The target is a bacterial DUF4387 domain-containing protein: MRTVPLTELAAVIRSKNAGPYELTLDIIFKREADYLFLKEAGFFTRELFARLYGIAPDQVLNVVYFDPAAAVKATLVRPLVSGALGDTDIYGAQQHAPLLALQVPSPGSGS

The starting binder is an antibody Fv: VH: QVQLVQSGAEVKKPGASVKVSCKASGYDFAYEVIHWVRQAPGQGLEWMGYILPLRGFTKYNEKFKGKATMTSDTSASTAYMELSSLRSDDTAVYYCARQRLFSSAFQYWGQGTTVTVSS VL: DIVMTQSPSTLSASVGDRVTITCKASQSVYKKFAWYQQKPGKAPKLLISDATTLQSGVPSRFSGSGSGTEFTLTISSLQPDDFATYFCQQNLNGRSTFGQGTKLEIK

The two are predicted to dock like this:
Amino acid sequence: MRTVPLTELAAVIRSKNAGPYELTLDIIFKREADYLFLKEAGFFTRELFARLYGIAPDQVLNVVYFDPAAAVKATLVRPLVSGALGDTDIYGAQQHAPLLALQVPSPGSGS
Amino acid sequence: QVQLVQSGAEVKKPGASVKVSCKASGYDFAYEVIHWVRQAPGQGLEWMGYILPLRGFTKYNEKFKGKATMTSDTSASTAYMELSSLRSDDTAVYYCARQRLFSSAFQYWGQGTTVTVSS
Amino acid sequence: DIVMTQSPSTLSASVGDRVTITCKASQSVYKKFAWYQQKPGKAPKLLISDATTLQSGVPSRFSGSGSGTEFTLTISSLQPDDFATYFCQQNLNGRSTFGQGTKLEIK
Repeated sequence: MRTVPLTELAAVIRSKNAGPYELTLDIIFKREADYLFLKEAGFFTRELFARLYGIAPDQVLNVVYFDPAAAVKATLVRPLVSGALGDTDIYGAQQHAPLLALQVPSPGSGS
Repeated sequence: QVQLVQSGAEVKKPGASVKVSCKASGYDFAYEVIHWVRQAPGQGLEWMGYILPLRGFTKYNEKFKGKATMTSDTSASTAYMELSSLRSDDTAVYYCARQRLFSSAFQYWGQGTTVTVSS
Repeated sequence: DIVMTQSPSTLSASVGDRVTITCKASQSVYKKFAWYQQKPGKAPKLLISDATTLQSGVPSRFSGSGSGTEFTLTISSLQPDDFATYFCQQNLNGRSTFGQGTKLEIK
């Protein structure tokens, strides 16, 4: 199973604040078939978003698949920013930036 | 704040067609699903299909395939539903309704458009 | 298609009564389920989303329960404004279906 960047499959990757401590991430796919493949594979999980954002899985409040728009939403509890120093600079990153590098499985046409 | 305003009542003869409009305001039209629902006189609600304006995705109730055509114009924030080859049993009130992205329910409805097909 | 079966089709009741309306789905719809109220000449009004979530501006005497295949709308103490037709709806994947309706009439 080959992988491709999520950005090749998504028409929209966006983030919104849902209050001071919650972040929502929306992914809307270009093609229904790609969405359905990833949904059937169960690719988007609490554990995936937790890993991408460096948070505990129980801080991913939900992951929702929405068939009419071929879309996935994750809602995260964002930790308070505790430091300006260190290896992670969340002030300098766009809130959906971890999704821009995500590789996703694709069935590929050249099987 | 959110409003769906439909076009006015139509009286048509059998064999004609009609195009009902649903103008949306108060939200980002492209990202929210618009459903069409009909109600014949004295009858219940019958789901006809939906459109997602962002990509023009449509799904139709099998009963209305070939009868109904759903389109949208994102620049005008307007959804359309066209009925072809009208028959007297197409007489009904036609509603548009919005399903918010990631919700299951239709919170906002248009006021309805009465289409009367009579000879 | 997922068939939604409401019962009863007509219900006669008095102001102050507690009433229930039931809806059965032909297969599980989980909590992708809603209740609507419709008065003559008006569009349907959403009462309950996700089987149990009361909508803003809807009186607290309305409640919804159930998941999967069986759902109930309860009105704890009928008011004059509650005499209307009620519809259940499933929307598991966007291909929605409605129950046939329950007309709630004054006794």

Binding is judged throughout from computed structures, and no structure or outcome has been measured. Numbering is sequential along each chain and follows no antibody scheme.

The site spans target strands bearing A11, I28, F66 and A70 to K73, a loop with K30 and R31, and helical residues E32 and D67 to A69. The heavy chain makes most of the starting contacts, including a salt bridge from its K59 to target E32. Each step edits the current lead, initially the starting design, and is compared with it. Edits carry forward only when the variant ranks higher.

Step 1 is heavy-chain Y31->Q + R55->Y. The original tyrosine grazes target V12, R14 and I28, and the arginine grazes target A11 and K30. The variant ranks far lower. It has no reliable modelled pose, and this step alone cannot separate the two edits.

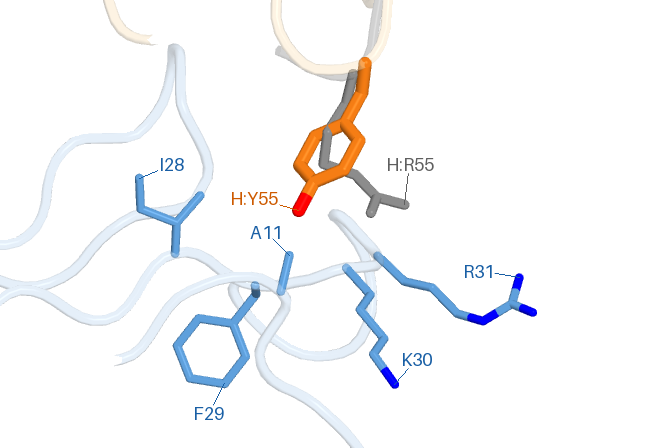
Heavy-chain R55->Y is overlaid on the earlier pose near target A11 and K30, with the old side chain gray, the new one orange and target residues blue. Throughout, dashed lines are the polar contacts of just the one model drawn; the discussion ignores those that don't recur across predictions.

Step 2, heavy-chain F102->L, replaces a CDR-H3 ring lying against target D26, V64, F66 and A71 to K73. The design underperforms badly in silico. No dependable pose emerges, suggesting that leucine cannot fill the space of the broad, flat ring.

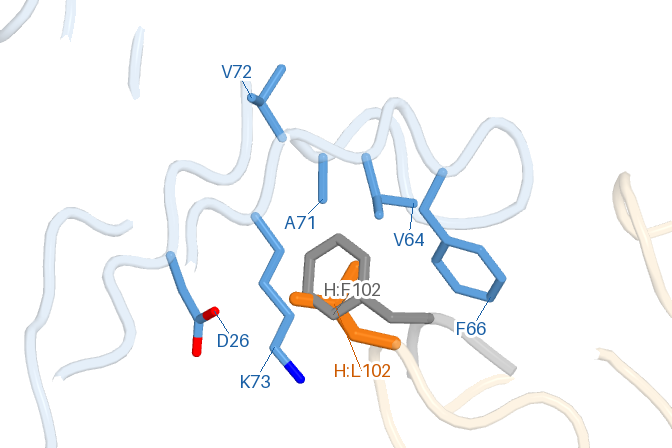
Heavy-chain F102->L is shown among target D26, V64, F66 and K73.

Step 3 combines heavy-chain R55->E + F57->T in CDR-H2, where the arginine brushes target A11 and K30 and the phenylalanine rests on target A70. The pair ranks much lower. The binder cannot be placed with confidence, and either the charge reversal or the lost ring could be responsible.

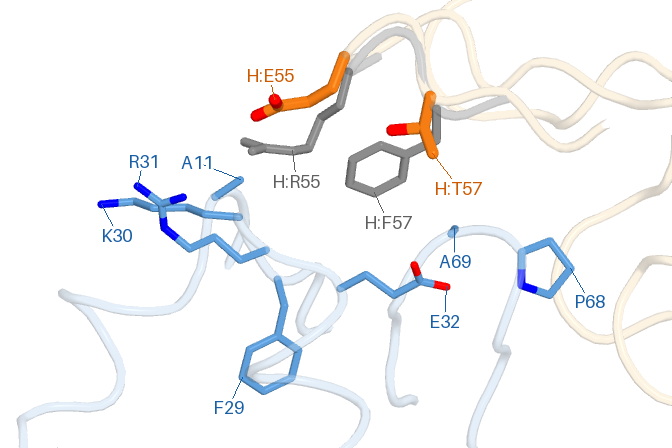
Heavy-chain R55->E + F57->T is overlaid on the earlier pose beside target A11, K30, E32 and A69.

In step 4, heavy-chain V33->W enlarges a CDR-H1 residue seated against target F66 and P68. The ranking falls steeply. No trustworthy pose results, plausibly because tryptophan is too bulky for a space that holds valine.

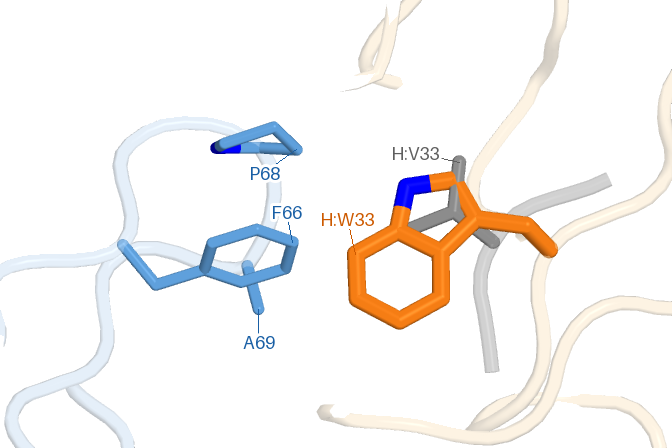
Heavy-chain V33->W appears with target F66, P68 and A69.

Step 5 makes heavy-chain R55->Y alone, replacing the arginine that skims target A11 and K30. The rank is essentially unchanged. Tyrosine sits more closely against both, but heavy-chain L54 loses its contact with target I28, so gain and loss may cancel. The drop in step 1 thus probably involves heavy-chain Y31->Q, alone or in combination.

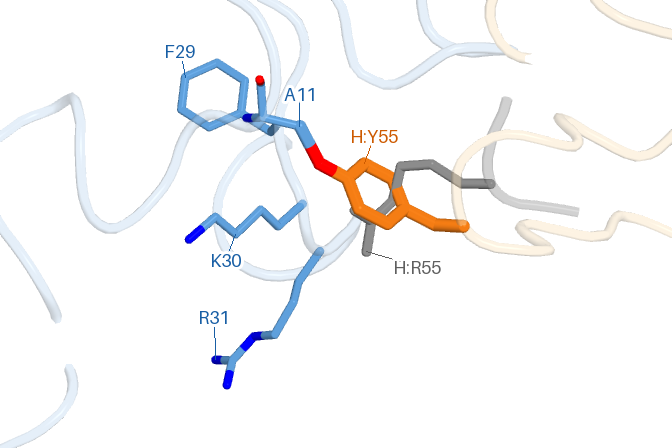
Heavy-chain R55->Y is shown beside target A11, F29, K30 and R31.

Step 6, light-chain N93->P, alters a CDR-L3 residue that leans on target D67. This variant ranks far below the current lead. Its pose is unresolved; proline restricts the backbone and may distort the loop.

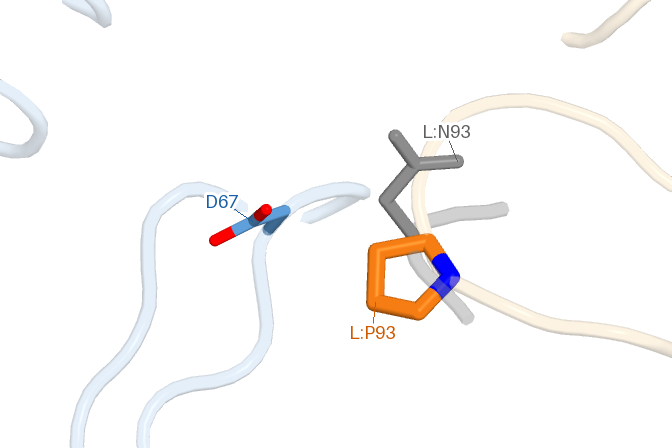
Light-chain N93->P is drawn with target D67.

Step 7 is heavy-chain R55->L, again at the arginine loosely touching target A11 and K30. It outperforms the starting design in silico and becomes the current lead. Leucine settles against both residues without the loss at target I28 seen with tyrosine. A moderate nonpolar side chain probably suits the alanine methyl and the aliphatic stem of the lysine.

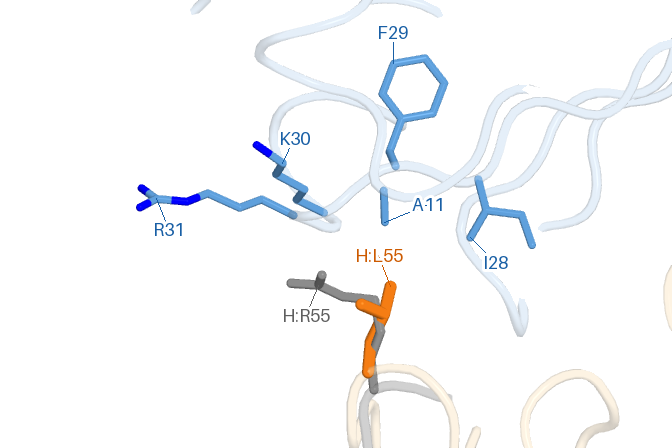
Heavy-chain R55->L appears beside target A11, I28 and K30.

Step 8, heavy-chain L55->E, puts an acid where that leucine meets target A11 and K30. The modelled interaction gets much weaker. No reliable pose remains. Despite the nearby target lysine, the cost of stripping water from a carboxylate may outweigh any attraction, which could also account for step 3.

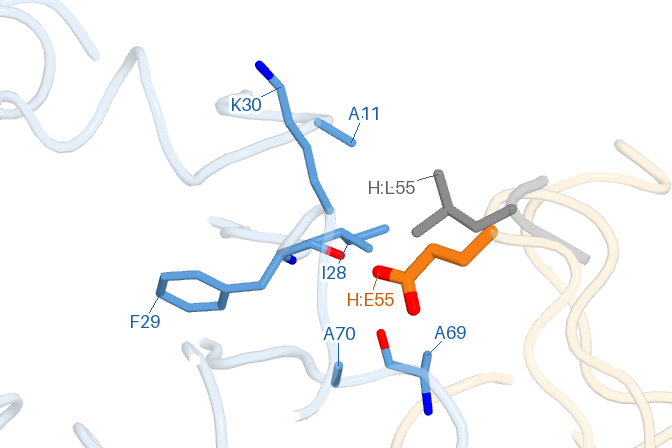
Heavy-chain L55->E is overlaid on the earlier pose near target A11, I28 and K30.

In step 9, light-chain N93->G removes the side chain resting on target D67. The variant ranks about level with the current lead. Glycine only grazes target D67 and P68, so the asparagine seems to contribute little, and the proline penalty more likely reflects loop shape.

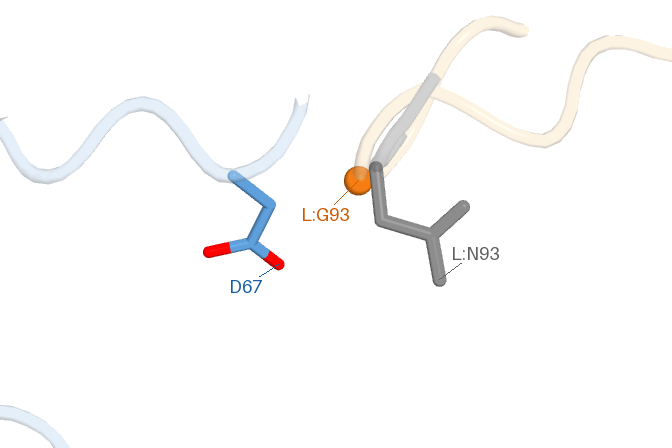
Light-chain N93->G is shown next to target D67.

Step 10, heavy-chain Q99->I, changes a CDR-H3 residue in contact with target F66. It underperforms by a wide margin in silico. The pose is uncertain; isoleucine, branched close to the backbone, may fit poorly where a flexible polar side chain sits.

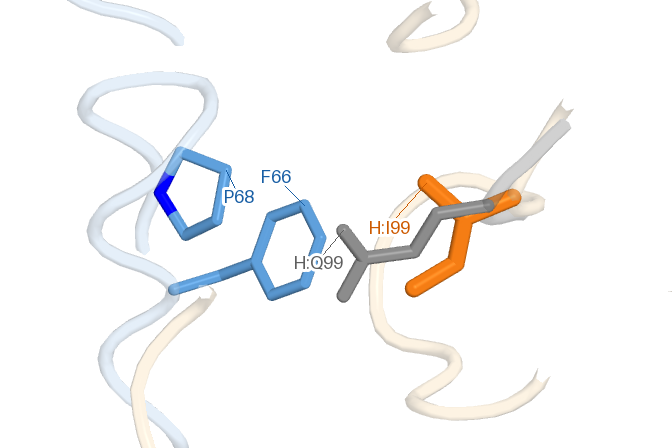
Heavy-chain Q99->I is drawn with target F66 and P68.

Step 11 joins heavy-chain S103->E + Q107->D in CDR-H3. The serine lightly touches target F66, and the glutamine has no persistent target contact. The pair ranks higher, and both edits enter the current lead. The new residues make no additional contacts that would explain the gain. Longer-range electrostatics or loop conformation may contribute, and neither edit can be credited alone.

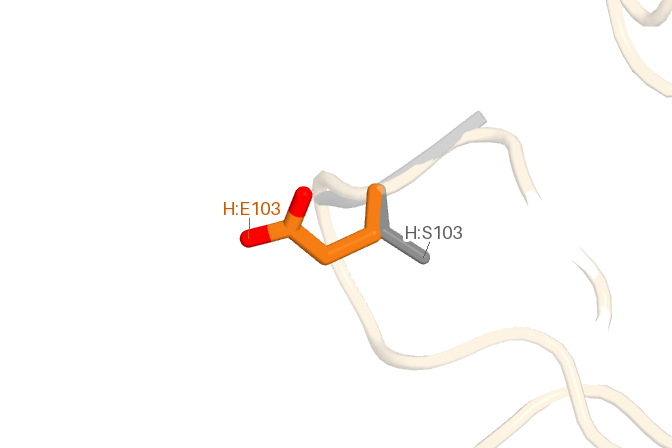
Heavy-chain S103->E is shown with no target residue near enough to draw.

Step 12 pairs heavy-chain L55->Y + light-chain N93->F. The leucine lies against target A11 and K30, while the asparagine now only brushes target D67 and P68. The result ranks far lower. Tyrosine adds target F29 to its contacts and phenylalanine stays peripheral, but heavy-chain L54 again loses target I28. That loss may contribute, though an effect of the light-chain ring cannot be excluded.

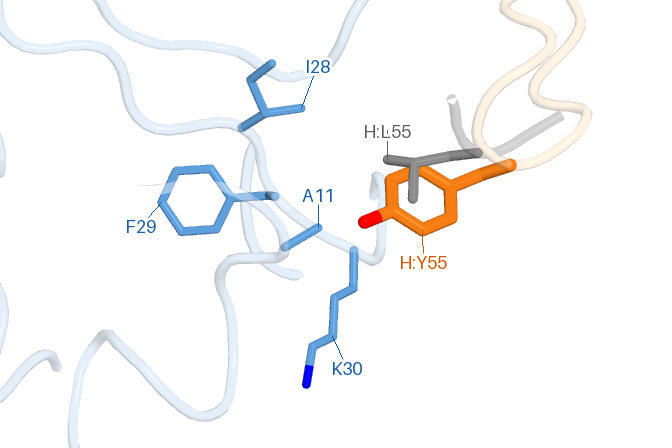
Heavy-chain L55->Y appears with target A11, I28, F29 and K30.

Step 13, heavy-chain F102->Y, adds a hydroxyl to the ring seated against target F66 and A71 to K73. The modelled interaction holds about steady. Tyrosine keeps those contacts, reaches target D26, and hydrogen-bonds to it and to the backbone of target V72. The new bonds may only repay the cost of burying polar groups.

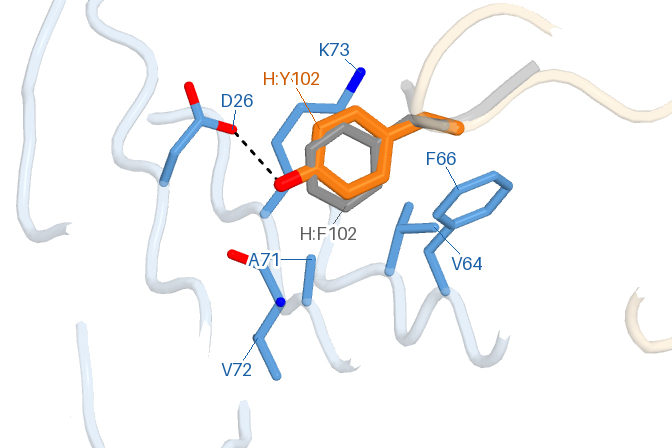
Heavy-chain F102->Y is shown among target D26, F66, V72 and K73.

Step 14 is heavy-chain F57->R + light-chain V29->I. The phenylalanine now covers target R31, E32, A69 and A70, whereas the CDR-L1 valine has no lasting target contact. The ranking scarcely moves. Arginine hydrogen-bonds to the target backbone at F29, K30 and A69, and isoleucine stays out of the interface, suggesting that polar contacts can replace the ring's packing here.

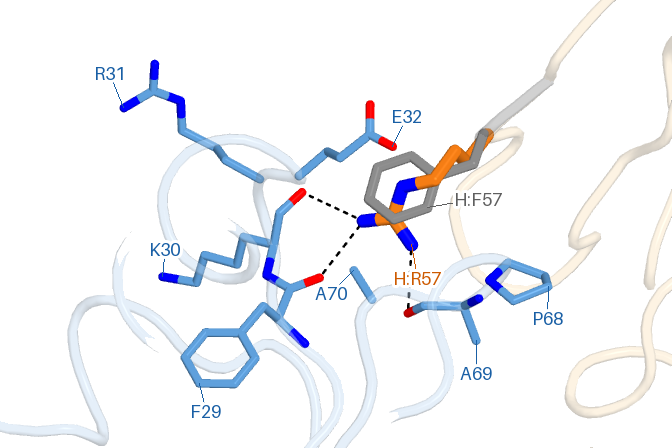
Heavy-chain F57->R is drawn beside target F29, K30, E32 and A69.

Step 15 applies heavy-chain F102->L to the current lead, whose ring contacts target F66 and A71 to K73. The variant ranks far lower, as in step 2. It again lacks a credible pose, so the edits gained since apparently do not relieve the need for an aromatic ring.

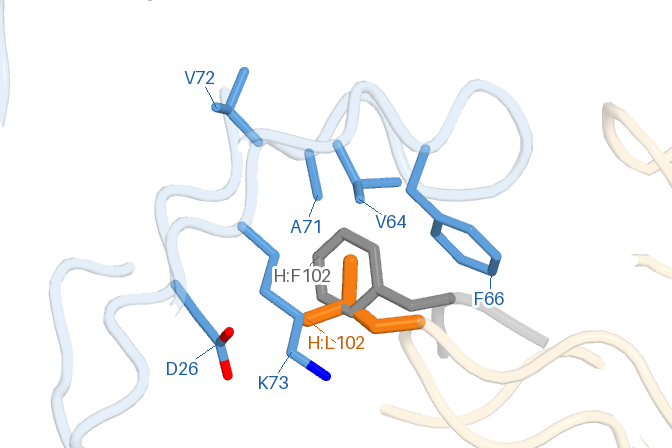
Heavy-chain F102->L appears with target F66, A71, V72 and K73.

In step 16, heavy-chain L52->F enlarges a CDR-H2 residue resting on target A69. The modelled interaction gets much stronger, and this variant becomes the current lead. Phenylalanine retains target A69 and also reaches I28, probably filling a nonpolar gap between helix and strand that leucine cannot span.

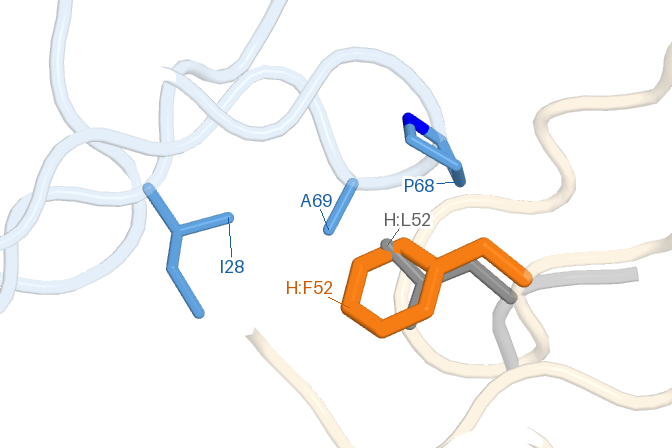
Heavy-chain L52->F is shown with target I28, P68 and A69.

Step 17, heavy-chain Y31->I, replaces a CDR-H1 ring that now lies against target V12, R14 and I28. The two designs rank about equally, so tyrosine stays. Isoleucine keeps only a glancing contact with target R14, implying that the ring's packing adds little in this background.

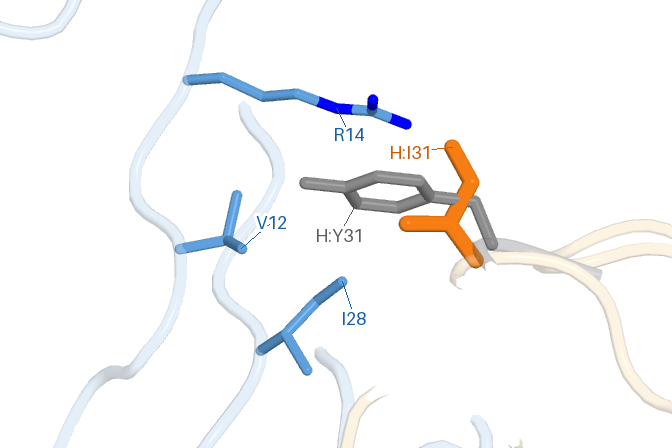
Heavy-chain Y31->I is drawn beside target V12, R14 and I28.

The best design overall carries heavy-chain L52->F + R55->L + S103->E + Q107->D and ranks far above the start: VH: QVQLVQSGAEVKKPGASVKVSCKASGYDFAYEVIHWVRQAPGQGLEWMGYIFPLLGFTKYNEKFKGKATMTSDTSASTAYMELSSLRSDDTAVYYCARQRLFESAFDYWGQGTTVTVSS VL: DIVMTQSPSTLSASVGDRVTITCKASQSVYKKFAWYQQKPGKAPKLLISDATTLQSGVPSRFSGSGSGTEFTLTISSLQPDDFATYFCQQNLNGRSTFGQGTKLEIK

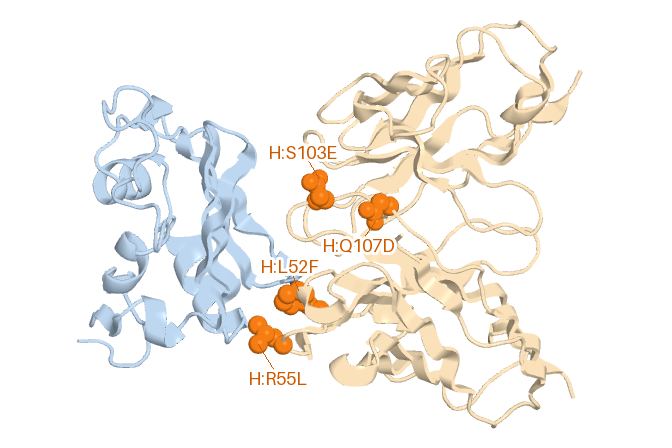
The whole final complex is shown with the target pale blue, the binder pale orange and side chains that differ from the start as orange spheres.

For this target, the predictions favor a largely nonpolar heavy-chain surface with well-placed aromatic rings. Heavy-chain position 102 needs phenylalanine or tyrosine against target F66 and A71 to K73, position 52 does better with phenylalanine bridging target I28 and A69, and position 55 does best with leucine beside target A11. Heavy-chain V33, Y50, Q99 and L101 cover target F66 and P68, while heavy-chain L54 rests on target I28. The acidic pair at heavy-chain 103 and 107 is also favored, for reasons the contacts do not reveal.

There is more latitude at heavy-chain 57 (phenylalanine or arginine), heavy-chain 31 (tyrosine or isoleucine) and light-chain 93 (asparagine or glycine), and extra hydrogen bonds need not improve the rank. The predictions disfavor proline at light-chain 93 and, in the heavy chain, leucine at 102, tryptophan at 33, isoleucine at 99 and glutamate at 55. Tyrosine at heavy-chain 55 brings no gain over arginine and fares poorly alongside heavy-chain Q31 or light-chain F93.